Target, an O-methyltransferase from Cellulomonadaceae: MGPDLRRLLAELHEEGRRHDAAEPEHRRRRRNLEPDAAEWLWWHVQAVAAGRVVEIGTSNGYSTIWLADAVAATNGVLTSVDVDAAAQDVAAAHLLRAELTAELVTADGGAWLSTCSPGSVDVLFLDSDRSRYPAWWPAVQAALRPGGSLVIDNAISHAEEVQPFADLLRAAPGWVTALSPLGKGQLLAVAPS

Starting minibinder, 63 residues: MSPRILLLFIIIALQAVYAFARVANGEYDPNDEDLNEKQIEDALEELAKDFEQFLEDFRKAAQ

Computed backbone of the complex, before any changes:
């Protein structure tokens, strides 16, 4: 990753921190991925040579830029899905500044996942409404390739909200789970081979 | 055991050492609404139990 892009990411992260410190309404906060967790996710995408990466929950595009740079290095593609079209506009502007490419889709995350070709996704990153994840489980299973990676953000900070989905993952035959303590916690899962 | 799964647990163990160091240095705000030190400590305890189970499974597979 080049120094200009690292500078842009640091700027966006600091701006997000200032925005959230000034925002009394918790629901309106950006709650960007922490830099250490973002850098690990960026490394992981490259380490597995991911050809297809999907993000559910674009928000303002902070993690989207990290993932877009990672897939540029793998000659892969990134799709980032959010229900909020205005969020996608903000993310598009940031991607343009970064000189990076991603497919930005305004849709329900579960509905969009159900349209994926089976086994077509190498890495799936969930950073959306955690209460919806259990209902998405059949679509997640179908979309991930054998041995593909699932990453669920906020697995420590919002452990109670993630728990129903974590229980499904831990009970699923052949799936391997591990809790990463970076950032606000990421629950990692690897689909059966 | 898959080599990818083994590598994943090794990486998580290194991340846990990093997180322990941050706790010891007081780098988590105990009043943070999103993430506090107690939540990290609880997660590290759970990870330690998962890692003990992983090592036992690895030891059995090596026999």

The site centered on the target's V176–S180 strand and the following P181–K184 loop, flanked by W40, W43, I156, S157 and R170. The binder presented two helices and their connecting loop. All structures and binding effects were computed, with no experimental measurement behind them. Each design was compared with the best so far, called the parent sequence.

## Design 1: Y18I, I40A and A43L

The binder's Y18, in the first helix, lay against the target's L182, while I40 and A43, in the second, met I156. With all three replaced, predicted binding was much weaker, and the parent sequence was kept. No reliable binding geometry emerged, so the loss could not be traced to any one substitution.

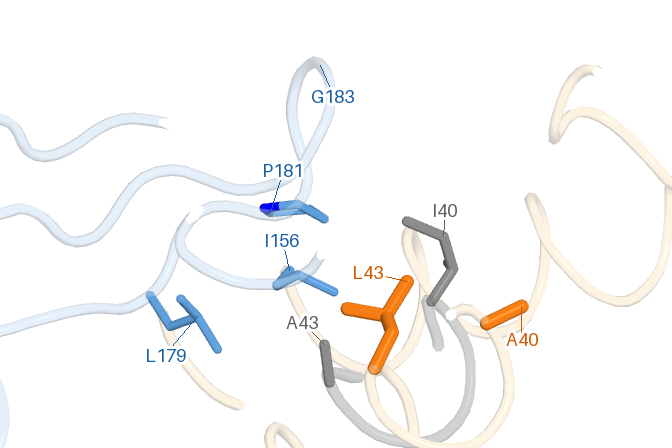
A43L and I40A near target I156, L179 and P181, with old side chains gray, new ones orange and target residues blue. Only one of the repeated predictions is pictured each time, with dashes for its possible hydrogen bonds; the discussion ignores those that don't recur across predictions.

## Design 2: I11T

In the first helix, I11 rested on the target's W43. The threonine variant scored above the parent sequence and replaced it. T11 still touched W43, so a smaller, more polar side chain apparently sufficed. The gain may have arisen in the second helix, where Q39 added a hydrogen bond to the target's I156 backbone and E46 met L179 and formed a salt bridge with R170.

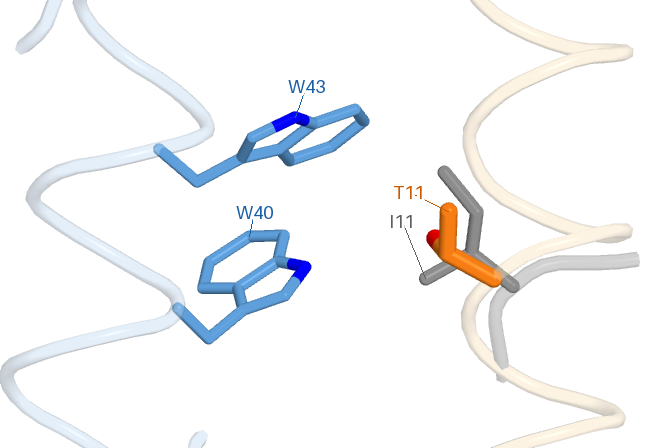
I11T beside target W40 and W43.

## Design 3: Q39K

The binder's Q39 hydrogen-bonded to the target backbone at I156 and S157. Lysine strengthened the modelled interaction and was carried forward. K39 kept only the S157 bond, and binder R4 gained contact with target H44, while salt bridges from R22 to target D36 and from E33 to target R29 disappeared. These contacts did not readily explain the improvement.

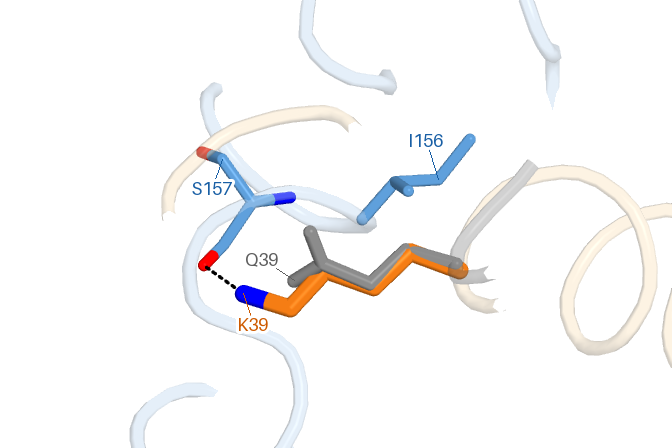
Q39K beside target I156 and S157.

## Design 4: Q15H

Q15, in the first helix, hydrogen-bonded to the target's S180 and lay against P181 and L182. The histidine variant was a poorer predicted binder and was dropped. H15 retained P181 and L182 and reached W40, but lacked the S180 bond. That loss may have outweighed a new salt bridge between binder D50 and target R170.

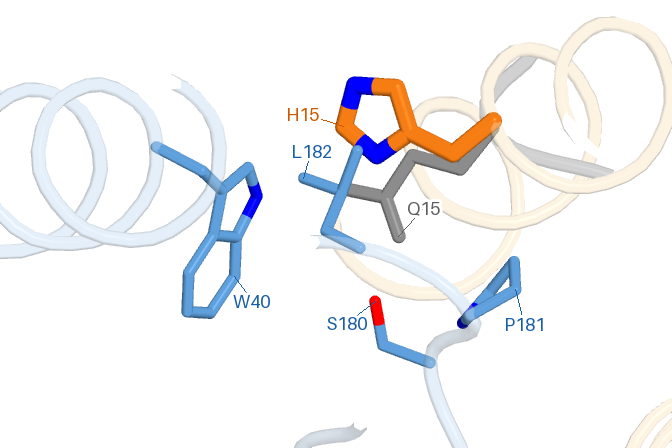
Q15H among target W40, S180, P181 and L182.

## Design 5: I12V

The first helix also placed I12 against the target's L188. Predicted binding was stronger with valine, which entered the parent sequence. V12 only grazed A178, L179 and L188, so added contact was an unlikely cause. Removing one carbon may have let the helix settle more comfortably.

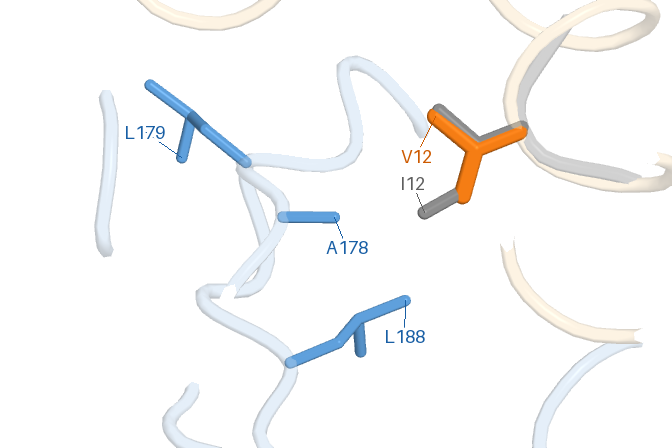
I12V near target A178, L179 and L188.

## Design 6: D50N

From the second helix, D50 touched the target's T177 and A178 and hydrogen-bonded to the L179 backbone. Its amide counterpart scored below the parent sequence and was not retained. N50 preserved the bond and the A178 contact but lost T177. Negative charge probably helped here, since a carboxylate accepts hydrogen bonds well and the target's R170 was nearby.

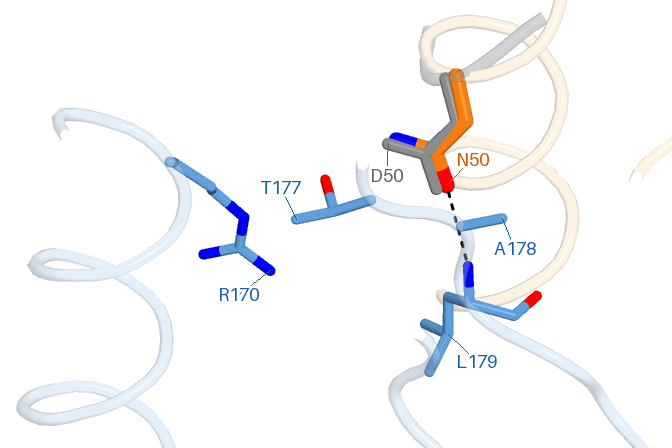
D50N beside target R170, T177, A178 and L179.

## Design 7: L8Q, L44V and E46A

The binder's L8 sat against target W40 and L188, L44 against P181, and E46 lightly against R170 and L179. Together, the substitutions made the modelled interaction much weaker and were discarded. The binder could not be placed reliably. A polar glutamine between hydrophobic residues was a plausible cost, but the two shortened side chains could also have contributed.

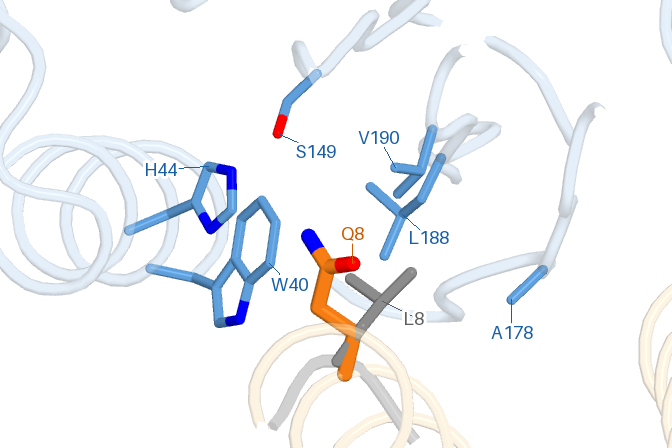
L8Q among target W40, H44, A178, L188 and V190.

## Design 8: F20I, L35V and E46Q

F20, in the first helix, had no persistent partner. The binder's loop residue L35 touched target I156 and K184, and E46 brushed R170 and L179. This combination was a better predicted binder and became the parent sequence.

I20 remained without a steady contact, V35 kept only K184, and Q46 rested more fully on R170 and L179. Binder D34 gained S157 and a salt bridge with K184, and V12 reached S180, although L8, K39 and I40 each lost an interaction. The loop may have seated better, but no substitution could be credited individually.

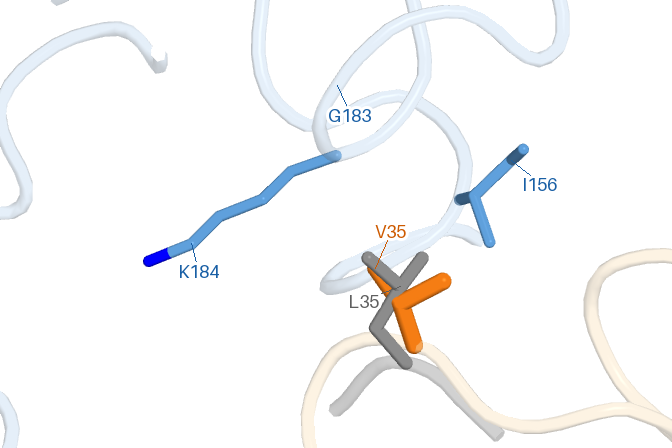
L35V near target I156, G183 and K184.

## Design 9: I40F

By now the binder's I40 only skimmed target I156 and P181. Phenylalanine scored far below the parent sequence, so isoleucine stayed. The ring made no closer contact. First-helix residues gained contacts with target A178 and W40, while binder Q15 lost P181, D34 lost S157 and L47 lost A178, suggesting that the extra bulk shifted the binder.

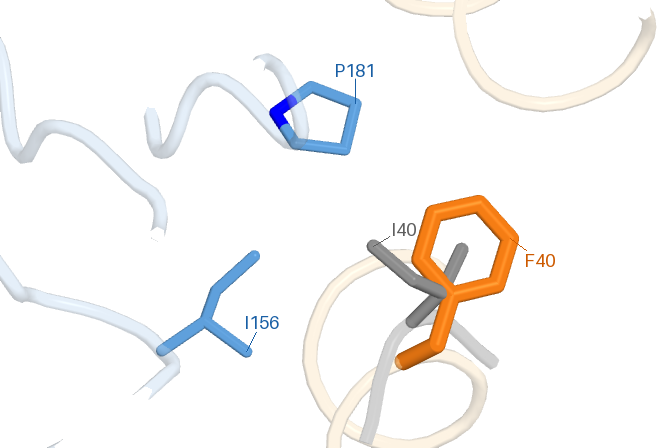
I40F near target I156 and P181.

## Design 10: Q15R

Q15 still joined a hydrogen bond to target S180 with contacts to P181 and L182. With arginine, predicted binding was much weaker, and glutamine was kept. No dependable arrangement of the complex was found. A long, charged side chain may have fitted poorly in this partly hydrophobic spot.

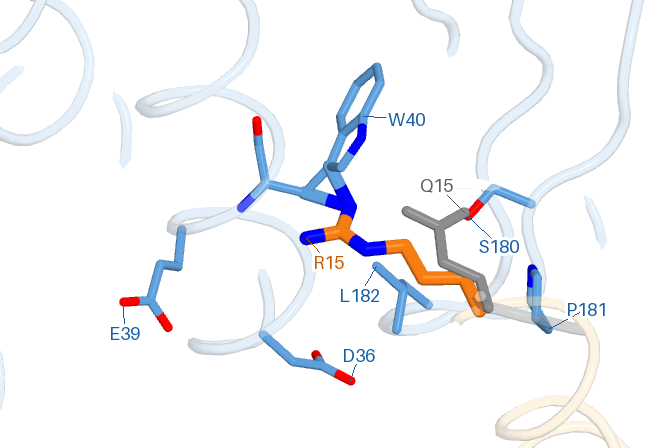
Q15R near target D36, W40, S180, P181 and L182.

## Design 11: R4A, I5M and A19L

The binder's R4 lay along target V48 and V190 and hydrogen-bonded to S149 and the backbones of D122 and G147, despite the like charge of nearby R145. I5 touched V176 and V190, and A19 touched P181. The triple variant was a far poorer predicted binder and was set aside. Its placement was uncertain. Alanine could not have supplied R4's hydrogen bonds, though crowding by either of the other substitutions was also possible.

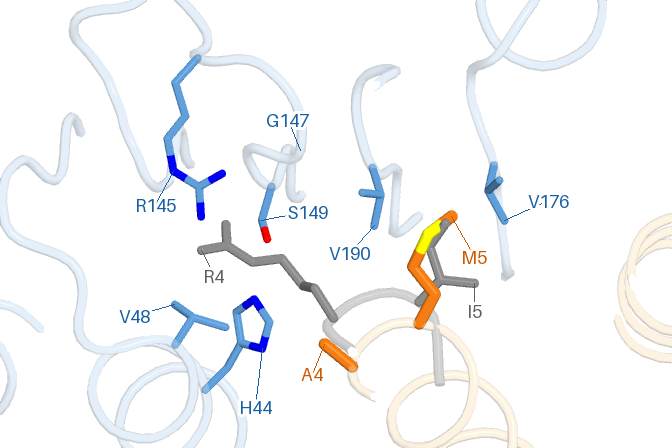
R4A and I5M near target V48, R145, G147, S149, V176 and V190.

## Design 12: I5V

I5 occupied the hydrophobic patch formed by the target's V176 and V190. Valine left the modelled interaction essentially unchanged, and the parent sequence stood. V5 reached both partners, so isoleucine's extra carbon appeared dispensable.

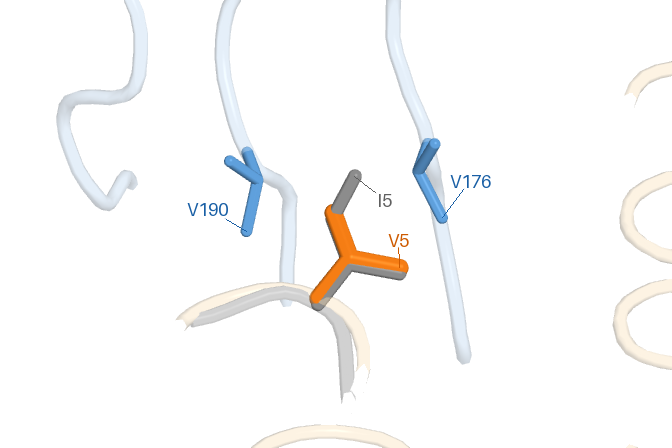
I5V against target V176 and V190.

## Design 13: Q15H

Histidine was tried again at Q15, which still engaged target S180, P181 and L182, in a parent sequence now carrying the substitutions of designs 5 and 8. It scored about level and was not adopted. This time H15 made the S180 hydrogen bond while touching W40, P181 and L182. The contrast with design 4 suggested that histidine was tolerated when its surroundings allowed that bond.

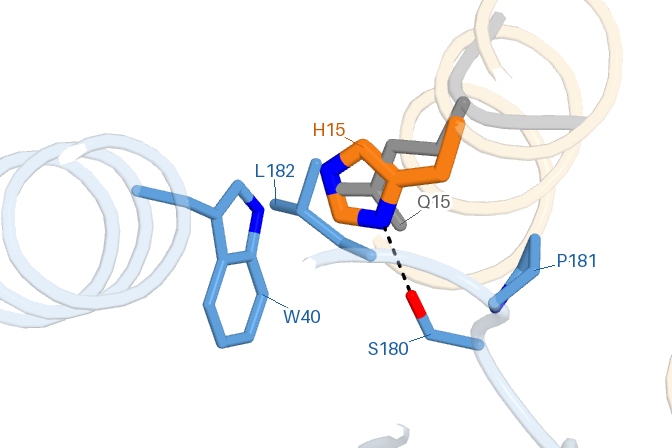
Q15H with target W40, S180, P181 and L182.

## Design 14: D34E

In the binder's loop, D34 touched target S157 and K184, forming a salt bridge with the lysine. Predicted binding was much the same with glutamate, and aspartate remained. E34 preserved the salt bridge and the S157 contact, suggesting that either acid could reach the flexible lysine.

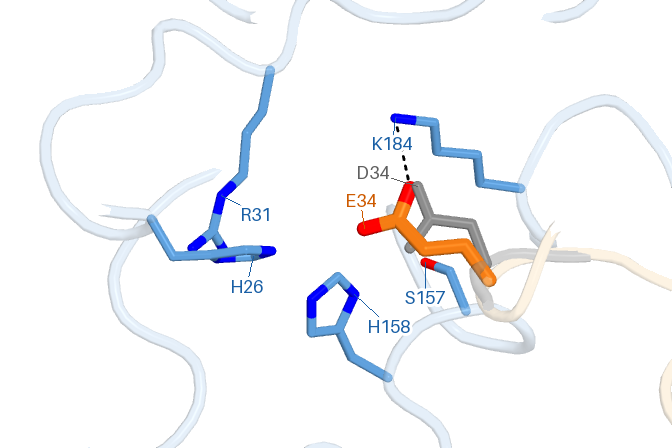
D34E near target S157, H158 and K184.

## Design 15: D50Y

The binder's D50 now had a salt bridge with target R170, alongside its L179 backbone bond and its T177 and A178 contacts. Tyrosine greatly weakened the modelled interaction and was rejected. No trustworthy placement resulted. The bulky, neutral ring probably could not reproduce the carboxylate's interactions.

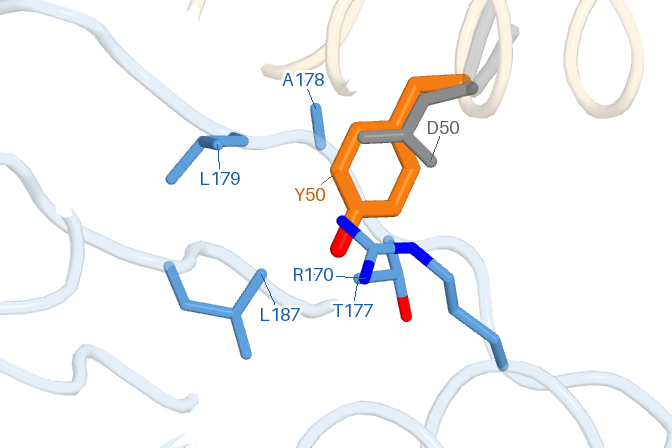
D50Y near target R170, T177, A178 and L179, with the variant laid onto the earlier design's pose.

## Design 16: D50L

Leucine, closer to aspartate in size, replaced the same D50 that engaged target R170 and T177–L179. It scored far below the parent sequence, which was retained. L50 held no lasting contact, and binder F9 lost A178, V12 lost S180 and D34 lost its K184 salt bridge. Together with the asparagine and tyrosine variants, this suggested that hydrogen bonding and charge both mattered here.

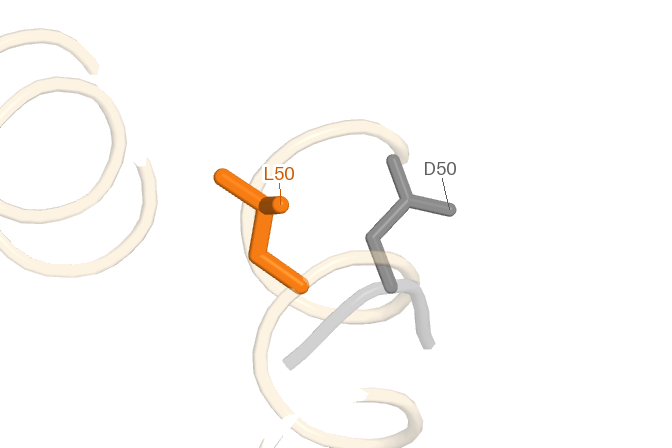
D50L, with the old binder laid onto the new pose and no target residue close enough to be drawn.

## The resulting binder

Design 8 was the best overall, carrying I11T, I12V, F20I, L35V, Q39K and E46Q. It was a far better predicted binder than the starting sequence, and its interface was modelled with confidence.

Final sequence: MSPRILLLFITVALQAVYAIARVANGEYDPNDEDVNEKKIEDALEQLAKDFEQFLEDFRKAAQ

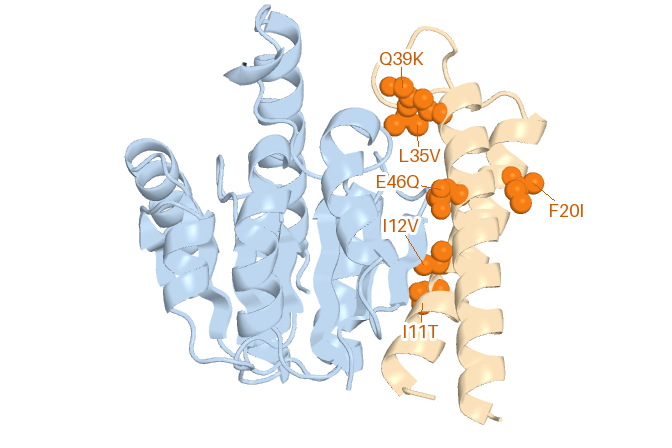
The final complex, with the target pale blue, the binder pale orange and side chains differing from the start as orange spheres.

The predictions favored hydrophobic coverage of the target's strands and P181, supplied by binder I5, L8, F9, V12, A19, A43, L44, L47 and F54. Modest size sufficed in places: valine matched isoleucine at position 5 and surpassed it at 12. Threonine at 11 and lysine at 39 were also preferred.

Around that core, they favored aspartate at binder position 50 for target R170 and the L179 backbone, glutamine at 15 for S180, and either acid at 34 for K184. R4 supplied hydrogen bonds to D122, G147 and S149, although it was never tested alone. The substitutions to avoid, by these predictions, were phenylalanine at 40, arginine at 15, and neutral replacements at 50, especially bulky or hydrophobic ones.